# Nanobody substitutions against ArsD

The target is the arsenite efflux transporter metallochaperone ArsD from Bacillaceae.

Target sequence: MKIDIFDPAMCCATGVCGPSVDPVLTRVANTIFLLEKRGIDIHRYNLTNDTEAFISNTTIQKLLDEKGSDALPATIVDGELVKEGTYPTNEEFARWSNVNEKDLIVETPSSKTTGIDLNSLKK

Starting nanobody, numbered sequentially rather than by an antibody scheme: QLQLVESGGGLVQAGGSLRLSCTASGSTRIMGWFRQGPGKEREFVASIFSRIGLTYYVDSVKGRFTISRDNAKNTLYLQMNSLKSEDTAVYYCAAVPADSPDGEFHWGKGTRVTVSS

Modelled complex:
């Protein structure tokens, strides 16, 4: 099982870098972190910093050729395009990864499990 | 099959400009430039989607290099301005054929660019 997420051009993948919080980006960053901790093969690519990954992936090549960058974000599971234009829900992530959706919930009282990974912003 | 013919390489002084060209023998989905400096791995420089014109650049050339395409001639250009010695490399034209089932790049033979100080 391999999940590849292709982000649009952005300087911040976590949703907390601008004047307001983007809760979808924050949730996605947390979910990806938790799935990685469980050993799921999940990767995130940024159009600005990971351009070669975009132009080398046949499915993404065709998607961008047909619809342009507005088709991003795009999610590919085992080489198949499963989501375009929006990020997956936690239910979708759980289904594809064969994990329980409740395992994607971040514990708020401790801040130990924020799920925010600033390294993904630089890629 | 798809053939890519580069031209425009040469010797140029630092701060100078050079324009590379690449003509494709058929329709393309993506065209781009890669380069390989002495003792280095090949690296991405710039690309353009042939139909919609979306462009991408590696950070080190942003603001200095401009990729463009003449769709009628199947010709790709790279305008290189404010050249630096670290831009010295063999520059390869690369393209994905428009009807490619696997999305693999086809490569030209390369054109050598030398930037002298």
């Amino acid at each position: 099982m391999k999940i590849d997420i292709f982000d649009p051009a952005m300087c911040c993948a976590t949703g907390v870098c601008g004047p307001s919080v983007d809760p979808v980006l924050t949730r996605v960053a947390n979910t990806i972190f938790l799935l990685e901790k469980r050993g799921i093969d999940i990767h995130r690519y940024n159009l600005t910093n990971d351009t070669e990954a975009f132009i080398s992936n046949t499915t993404i090549q065709k998607l961008l050729d047909e619809k342009g960058s507005d088709a991003l974000p795009a999610t590919i599971v085992d080489g198949e395009l499963v989501k375009e234009g929006t990020y997956p829900t936690n239910e979708e992530f759980a289904r594809w990864s064969n994990v329980n959706e409740k395992d994607l919930i971040v514990e708020t009282p401790s801040s130990k499990t924020t799920g925010i990974d600033l390294n993904s912003l630089k890629k | 099959q798809l053939q890519l013919v580069e031209s425009g390489g040469g010797l140029v002084q630092a701060g100078g400009s050079l324009r590379l060209s690449c003509t494709a023998s058929g329709s393309t989905r993506i065209m781009g430039w890669f380069r390989q400096g002495p003792g280095k791995e090949r690296e991405f420089v710039a690309s353009i989607f042939s139909r919609i014109g979306l462009t991408y650049y590696v950070d080190s050339v942003k603001g200095r290099f401009t990729i463009s395409r003449d769709n009628a001639k199947n010709t790709l250009y790279l305008q290189m301005n404010s050249l630096k010695s670290e831009d010295t490399a063999v520059y390869y034209c690369a393209a994905v054929p428009a009807d490619s089932p696997d999305g693999e790049f086809h490569w030209g033979k390369g054109t050598r660019v030398t930037v002298s100080s």

All structures and binding changes here are computed predictions, and none is confirmed by measurement.

## Step 1: R51H

Arg51, in the binder's CDR2 loop, hydrogen-bonds to the backbone of target Asp65 and Glu66. The R51H variant's predicted engagement with the target likely fades. Its placement is uncertain, but histidine may be too short to reach the same backbone atoms. The starting design remains the baseline.

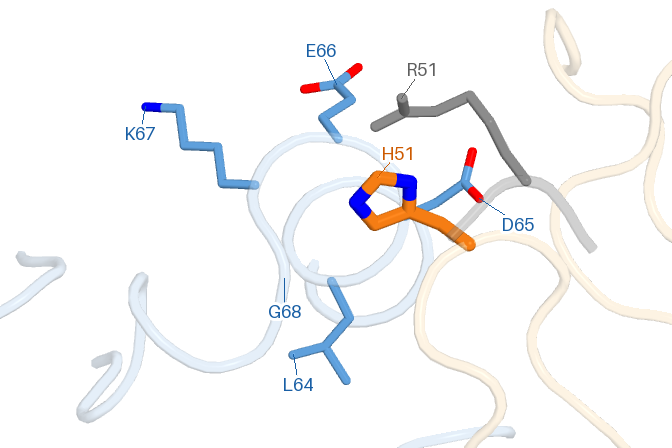
R51H near target Leu64 through Gly68, with the old side chain in gray, the new one in orange and target residues in blue. Dashes in these pictures mark polar contacts in a single prediction; some don't hold up in repeat predictions, and the text doesn't count them.

## Step 2: D102L

Asp102, in the binder's CDR3, hydrogen-bonds through its backbone to target Thr58. What D102L is predicted to do to binding is reduce it, so the baseline stays. The variant has no reliable bound model, and since leucine offers the same backbone groups, the old contact does not explain the loss.

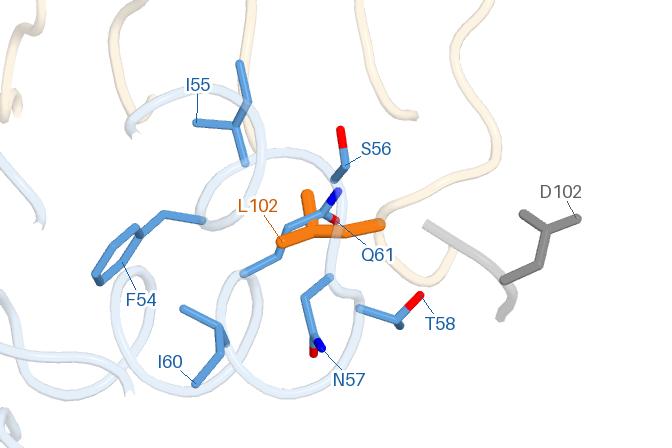
D102L overlaid on the baseline pose, near target residues including Ile55, Thr58 and Gln61.

## Step 3: I30N, L54G and F105I

Binder Ile30, in CDR1, rests against target Gln61, while Leu54 in CDR2 grazes target Ser69 and Phe105 in CDR3 lies against target Ile55. In the prediction, the combination appears to compromise binding, and it is dropped. Its contacts cannot be assigned. Lost hydrophobic surface is a plausible cause, but no single substitution can be blamed.

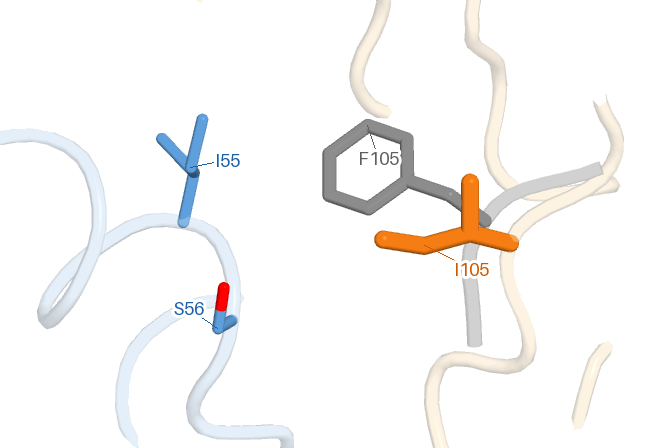
F105I overlaid on the baseline pose beside target Ile55 and Ser56.

## Step 4: F105L

This substitution changes only binder Phe105, the ring against target Ile55. The predicted result is a regression from the baseline, so phenylalanine stays. Where leucine would sit is unclear. It is also hydrophobic, which suggests that the ring's size or flat shape matters here.

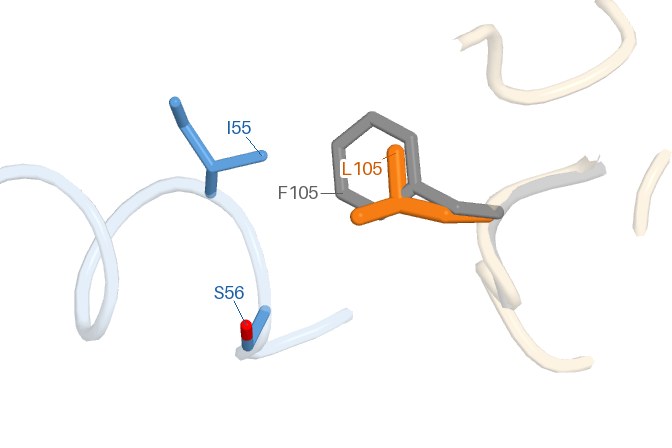
F105L beside target Ile55 and Ser56.

## Step 5: R29P

Binder Arg29, in CDR1, hydrogen-bonds to target Gln61 and lies along Gln61, Lys62 and Asp65, close to the lysine's like charge. Predicted binding under R29P is impaired, and arginine is kept. No dependable pose emerges. Proline would remove the repulsion, but losing the long hydrogen-bonding side chain and constraining the loop probably cost more.

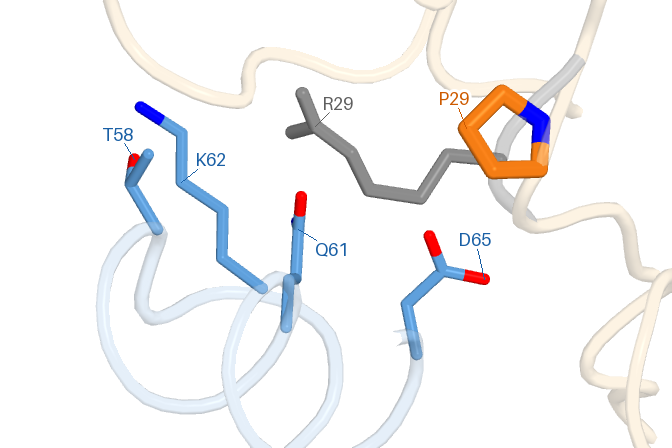
R29P overlaid on the baseline pose with target Thr58, Gln61, Lys62 and Asp65.

## Step 6: F105M

Flexible methionine replaces the binder's Phe105 next to target Ile55. With F105M in place, the binder is predicted to underperform the baseline, which stands. The new contacts are uncertain, but the result agrees with F105L in suggesting that Ile55 is better served by a broad aromatic face.

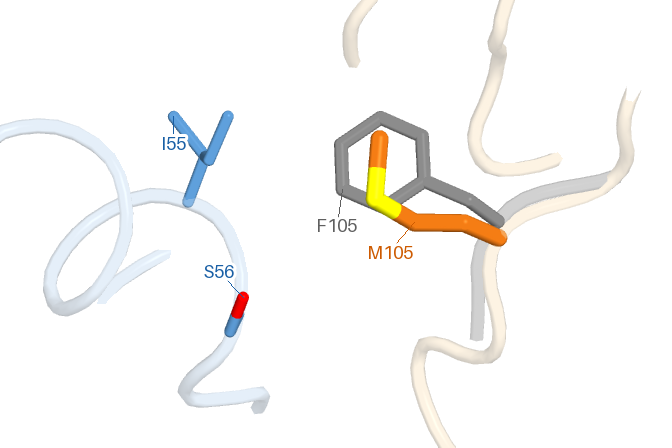
F105M beside target Ile55 and Ser56.

## Step 7: Y56N

Binder Tyr56, just past CDR2, contacts target Leu47 and Thr51. The Y56N variant's predicted engagement likely remains steady, and it is not carried forward. Asparagine keeps only the Thr51 contact. Elsewhere, binder Ile52 gains target Gly68 and binder Leu54 gains target Leu47, while binder Phe49 loses target Asp65. The added contacts may offset the missing ring.

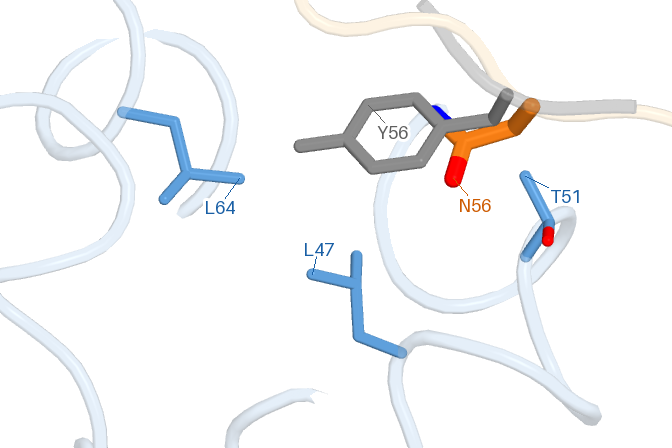
Y56N with target Leu47, Thr51 and Leu64.

## Step 8: L54E

Binder Leu54 makes only glancing contact with target Ser69. What L54E does to predicted binding is improve it greatly, and this variant becomes the baseline.

Glu54 sits against target Gly68 and Ser69 and hydrogen-bonds to the serine's backbone and side chain. Binder Phe49 now reaches target Ile55. Binder Arg51 gives up its bonds to the target backbone, instead resting on Asp65 and bonding to it through its own backbone. A polar residue plausibly suits this polar patch better than a poorly buried leucine, though the gain could come from removing leucine as much as from adding glutamate.

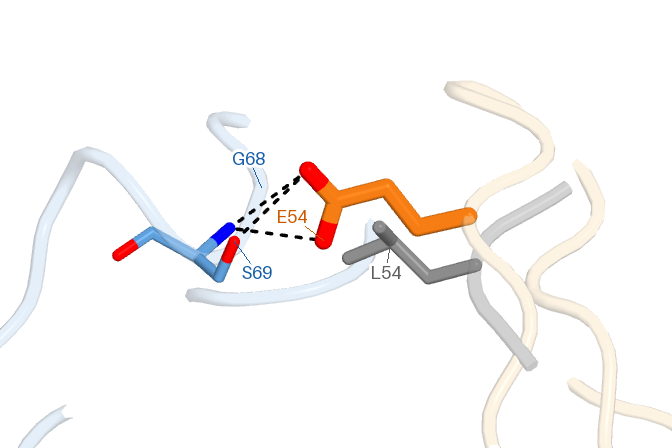
L54E beside target Gly68 and Ser69.

## Step 9: F49H, R51L and Y56F

Binder Phe49, in CDR2, spans target Ile55, Gln61, Leu64 and Asp65. Binder Arg51 meets target Asp65 and Glu66, and binder Tyr56 meets target Leu47 and Thr51. As computed, the combination appears to compromise binding severely and is dropped. No trustworthy pose results. A more polar ring at 49 and a lost positive charge beside acidic residues could both hurt, but their effects are not separated.

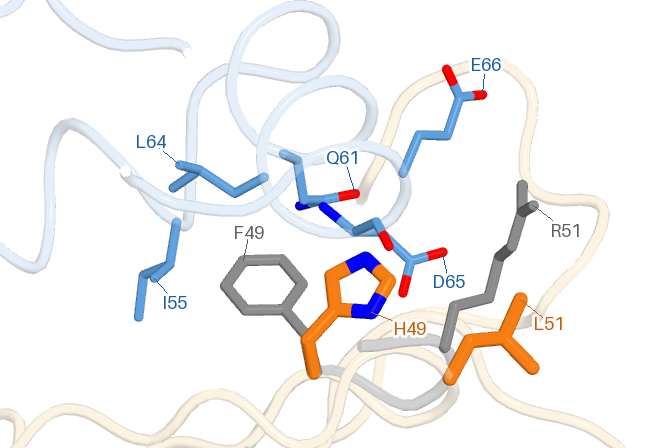
F49H and R51L overlaid on the baseline pose with target Ile55, Gln61, Leu64, Asp65 and Glu66.

## Step 10: I30L, I52S and P101E

In the baseline, binder Ile30 contacts target Ile55 and Gln61, binder Ile52 lies along target Glu66, Lys67 and Gly68, and binder Pro101 in CDR3 grazes target Thr58. The predicted result is an improvement, and all three substitutions enter the baseline.

Leu30 and Glu101 touch what their predecessors touch. Ser52 hydrogen-bonds to the backbone of target Leu64, rests against Asp65 and forms a backbone-to-backbone bond with it. Binder Arg51 also gains a salt bridge to target Glu66. A small polar residue may let CDR2 settle closer to the helix, although serine's contribution is not isolated.

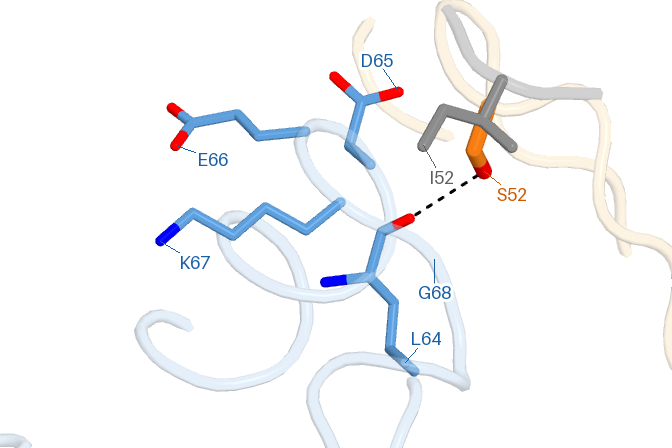
I52S beside target Leu64 through Gly68.

## Step 11: F49T

Threonine replaces the binder ring that spans target Ile55, Gln61, Leu64 and Asp65. Modelled binding under F49T is impaired, so Phe49 stays. Thr49 reaches only Leu64 and Asp65. Binder Arg51 also loses its salt bridge, and binder Ser52 no longer rests against target Asp65. The ring probably both covers hydrophobic surface and positions the rest of CDR2.

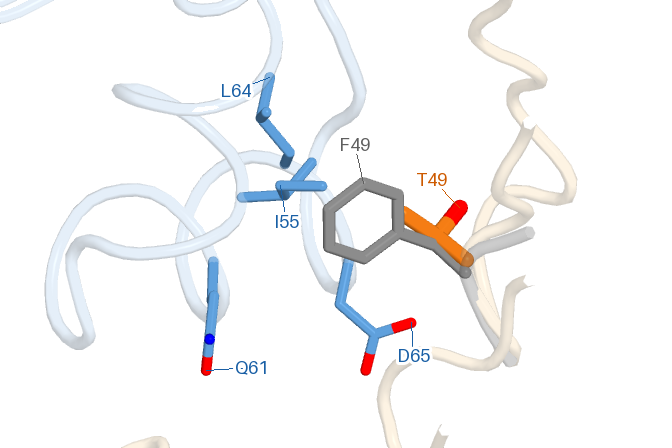
F49T with target Ile55, Gln61, Leu64 and Asp65.

## Step 12: S47D, F49V and D102R

Binder Ser47, just before CDR2, skims target Ile55 beside the patch that binder Phe49 covers, and the backbone of binder Asp102 bonds to target Thr58. With these substitutions in place, the binder is predicted to fall far below the baseline, which stands. Its bound position is unresolved. Losing the ring may hurt as in F49T, and either new charge could add to the cost.

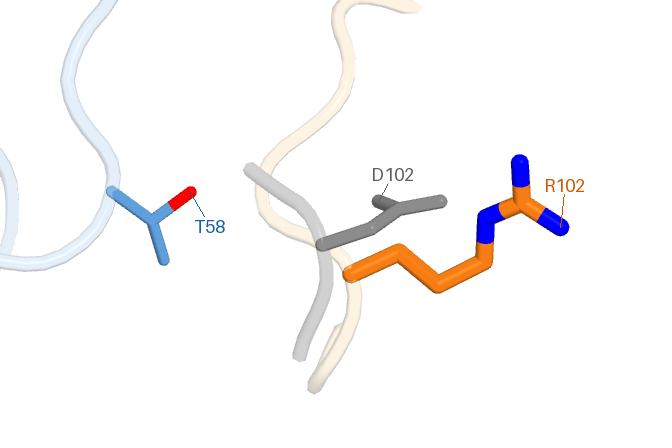
D102R overlaid on the baseline pose beside target Thr58.

## Step 13: E54G

Glycine removes the binder side chain that lies against target Gly68 and Ser69 and hydrogen-bonds to the serine. The E54G variant's predicted engagement likely remains steady, and the baseline keeps Glu54.

Gly54 has no persistent target contact, so the glutamate's bonds appear dispensable in this background. The gain from L54E may mostly reflect the removal of leucine, or the later bonds from binder Arg51 and Ser52 may now hold the loop without help.

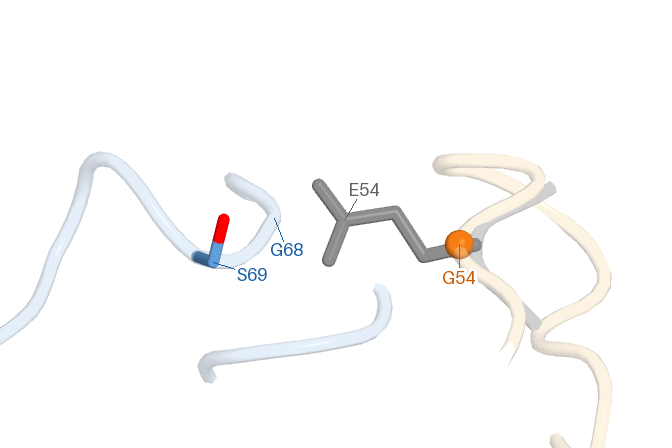
E54G beside target Gly68 and Ser69.

## Step 14: R29W, G103L and F105V

Binder Arg29 lies along target Gln61, Lys62 and Asp65. In CDR3, the Gly103 backbone bonds to target Thr58 and Gln61, and Phe105 covers target Ile55. The expected effect on binding is a large reduction, and the set is dropped. The variant cannot be placed reliably. Crowding at 29 or 103 and a missing ring at 105 are all possible causes.

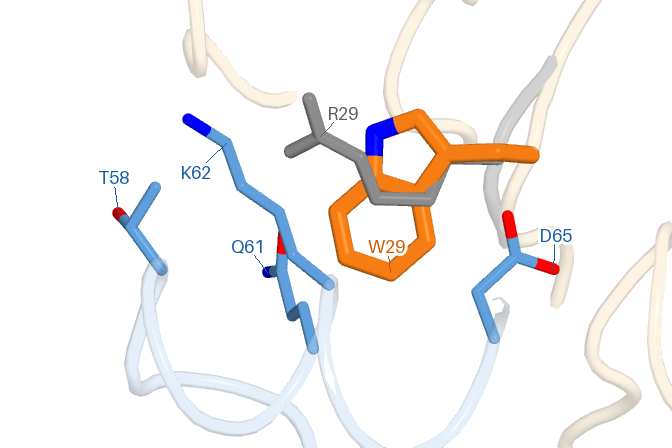
R29W overlaid on the baseline pose with target Thr58, Gln61, Lys62 and Asp65.

## Step 15: S50V, E54Q and V96M

Binder Ser50 bonds through its backbone to target Asp65, binder Glu54 engages target Gly68 and Ser69, and Val96 in CDR3 touches target Gln61. In the prediction, the set appears to weaken binding sharply, leaving the baseline unchanged. The new contacts are unknown. Since position 54 tolerates glycine, added bulk at 50 or 96 seems the likelier cause, though neither is tested alone.

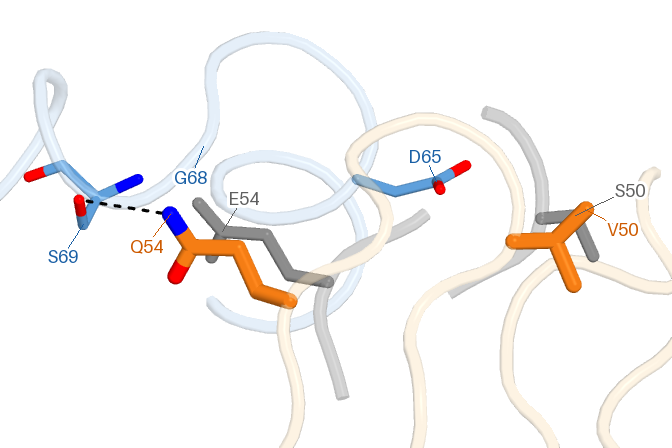
E54Q and S50V with target Asp65, Gly68 and Ser69.

## Step 16: R51K

Binder Arg51 rests on target Asp65, bonds to it through its own backbone and forms a salt bridge with target Glu66. The predicted result for R51K is essentially no change from the baseline, which retains arginine. Lysine keeps these interactions and also lies against Glu66, suggesting that either long, positive side chain suits this acidic spot.

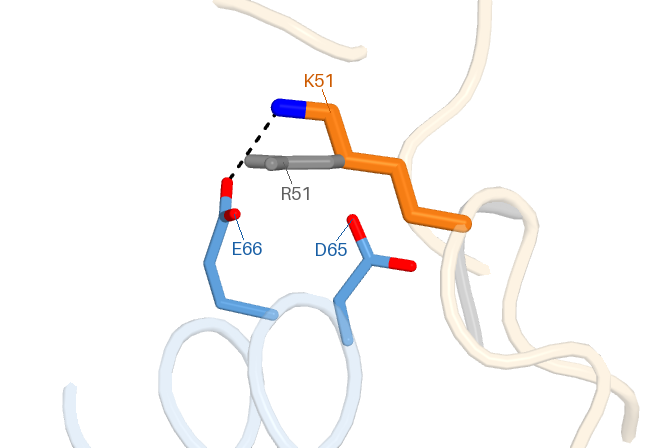
R51K beside target Asp65 and Glu66.

## Step 17: S52K, D102V and G103Y

Binder Ser52 bonds to the backbone of target Leu64 and Asp65. The backbones of binder Asp102 and Gly103 bond to target Thr58, and Gly103 also to Gln61. Computed binding under this combination is heavily impaired, and it is dropped.

Those bonds all disappear: Lys52 touches target Lys67, Val102 has no lasting contact, and Tyr103 lies on target Thr58, Gln61 and Lys62. Binder Arg29 leaves Gln61 and the charge of Lys62 for a salt bridge with target Asp65, and the backbone of binder Phe44 bonds to target Glu52. The new contacts apparently cannot make up for the lost ones.

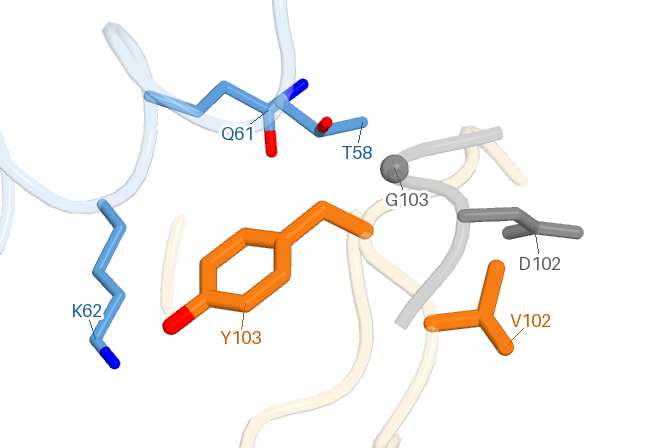
G103Y and D102V with target Thr58, Gln61 and Lys62.

## Step 18: G103V

This substitution changes only binder Gly103, whose backbone bonds to target Thr58 and Gln61. With G103V in place, the binder is predicted to underperform the baseline by a wide margin, so glycine stays.

Val103 contacts target Ser56 and Thr58 and keeps the Thr58 bond, but loses the one to Gln61. Binder Asp102 loses its own Thr58 bond, and binder Arg29 no longer rests against Gln61. A side chain here probably keeps the CDR3 backbone from fitting closely to the helix.

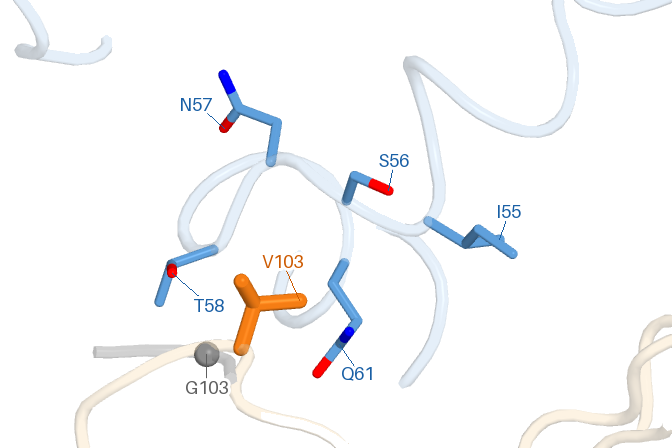
G103V with target Ile55 through Thr58 and Gln61.

## Step 19: S52V, Y56W and G103R

Binder Ser52 bonds to target Leu64 and Asp65, binder Tyr56 contacts target Leu47 and Thr51, and binder Gly103 bonds to target Thr58 and Gln61. This variant's predicted engagement likely fades steeply, and the baseline stands.

Val52 only skims target Leu64 through Gly68, whereas Trp56 adds target Phe54, Ile55 and Leu64 to the tyrosine's contacts. Arg103 lies on target Thr58, Gln61 and Lys62 but bonds only to Gln61, and binder Arg29 withdraws from target Lys62 and Asp65. Disruption at 52 and 103 may outweigh the wider contact, leaving tryptophan's own effect unknown.

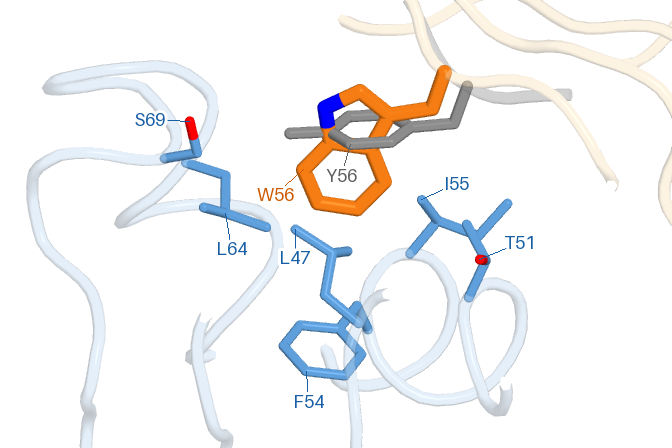
Y56W with target Leu47, Thr51, Phe54, Ile55, Leu64 and Ser69.

## The design with I30L, I52S, L54E and P101E

The best design overall is the baseline from step 10, which is predicted to bind far better than the start and has a confidently modelled interface.

Final sequence: QLQLVESGGGLVQAGGSLRLSCTASGSTRLMGWFRQGPGKEREFVASIFSRSGETYYVDSVKGRFTISRDNAKNTLYLQMNSLKSEDTAVYYCAAVPADSEDGEFHWGKGTRVTVSS

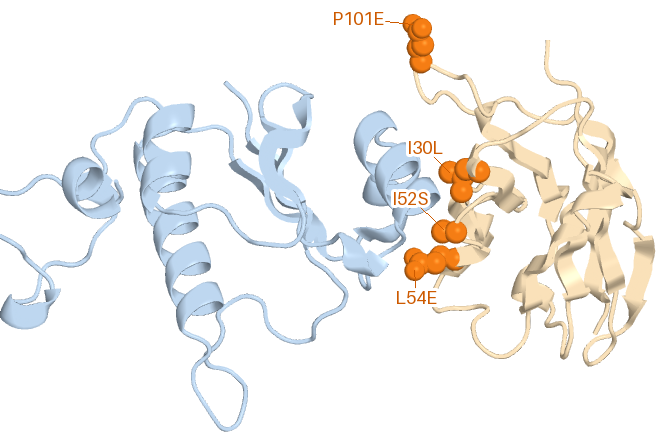
The whole final complex, with the target in pale blue, the binder in pale orange and side chains that differ from the start as orange spheres.

## What the predictions favor against ArsD

The modelled site is the largely helical target surface from Thr51 to Ser69, together with Leu47. Around target Ile55, the predictions favor phenylalanine at binder positions 49 and 105, with Leu30 and Phe44 making further hydrophobic contact. At target Thr58 and Gln61, they favor keeping binder Gly103, Asp102 and Arg29, which supply the hydrogen bonds.

Opposite target Asp65 and Glu66, they favor arginine or lysine at binder position 51 and probably a small polar residue at 52, though serine is tested only in combination. Binder position 54 does much better with glutamate than leucine, yet accepts glycine in the final background. Position 56 tolerates asparagine in the starting one.

The predictions argue against adding a side chain at 103, replacing the rings at 49 and 105, or giving up the positive charge at 51, and against proline at 29 or leucine at 102. Variants that gain side-chain contact while losing backbone hydrogen bonds from CDR3 are consistently predicted to bind far worse.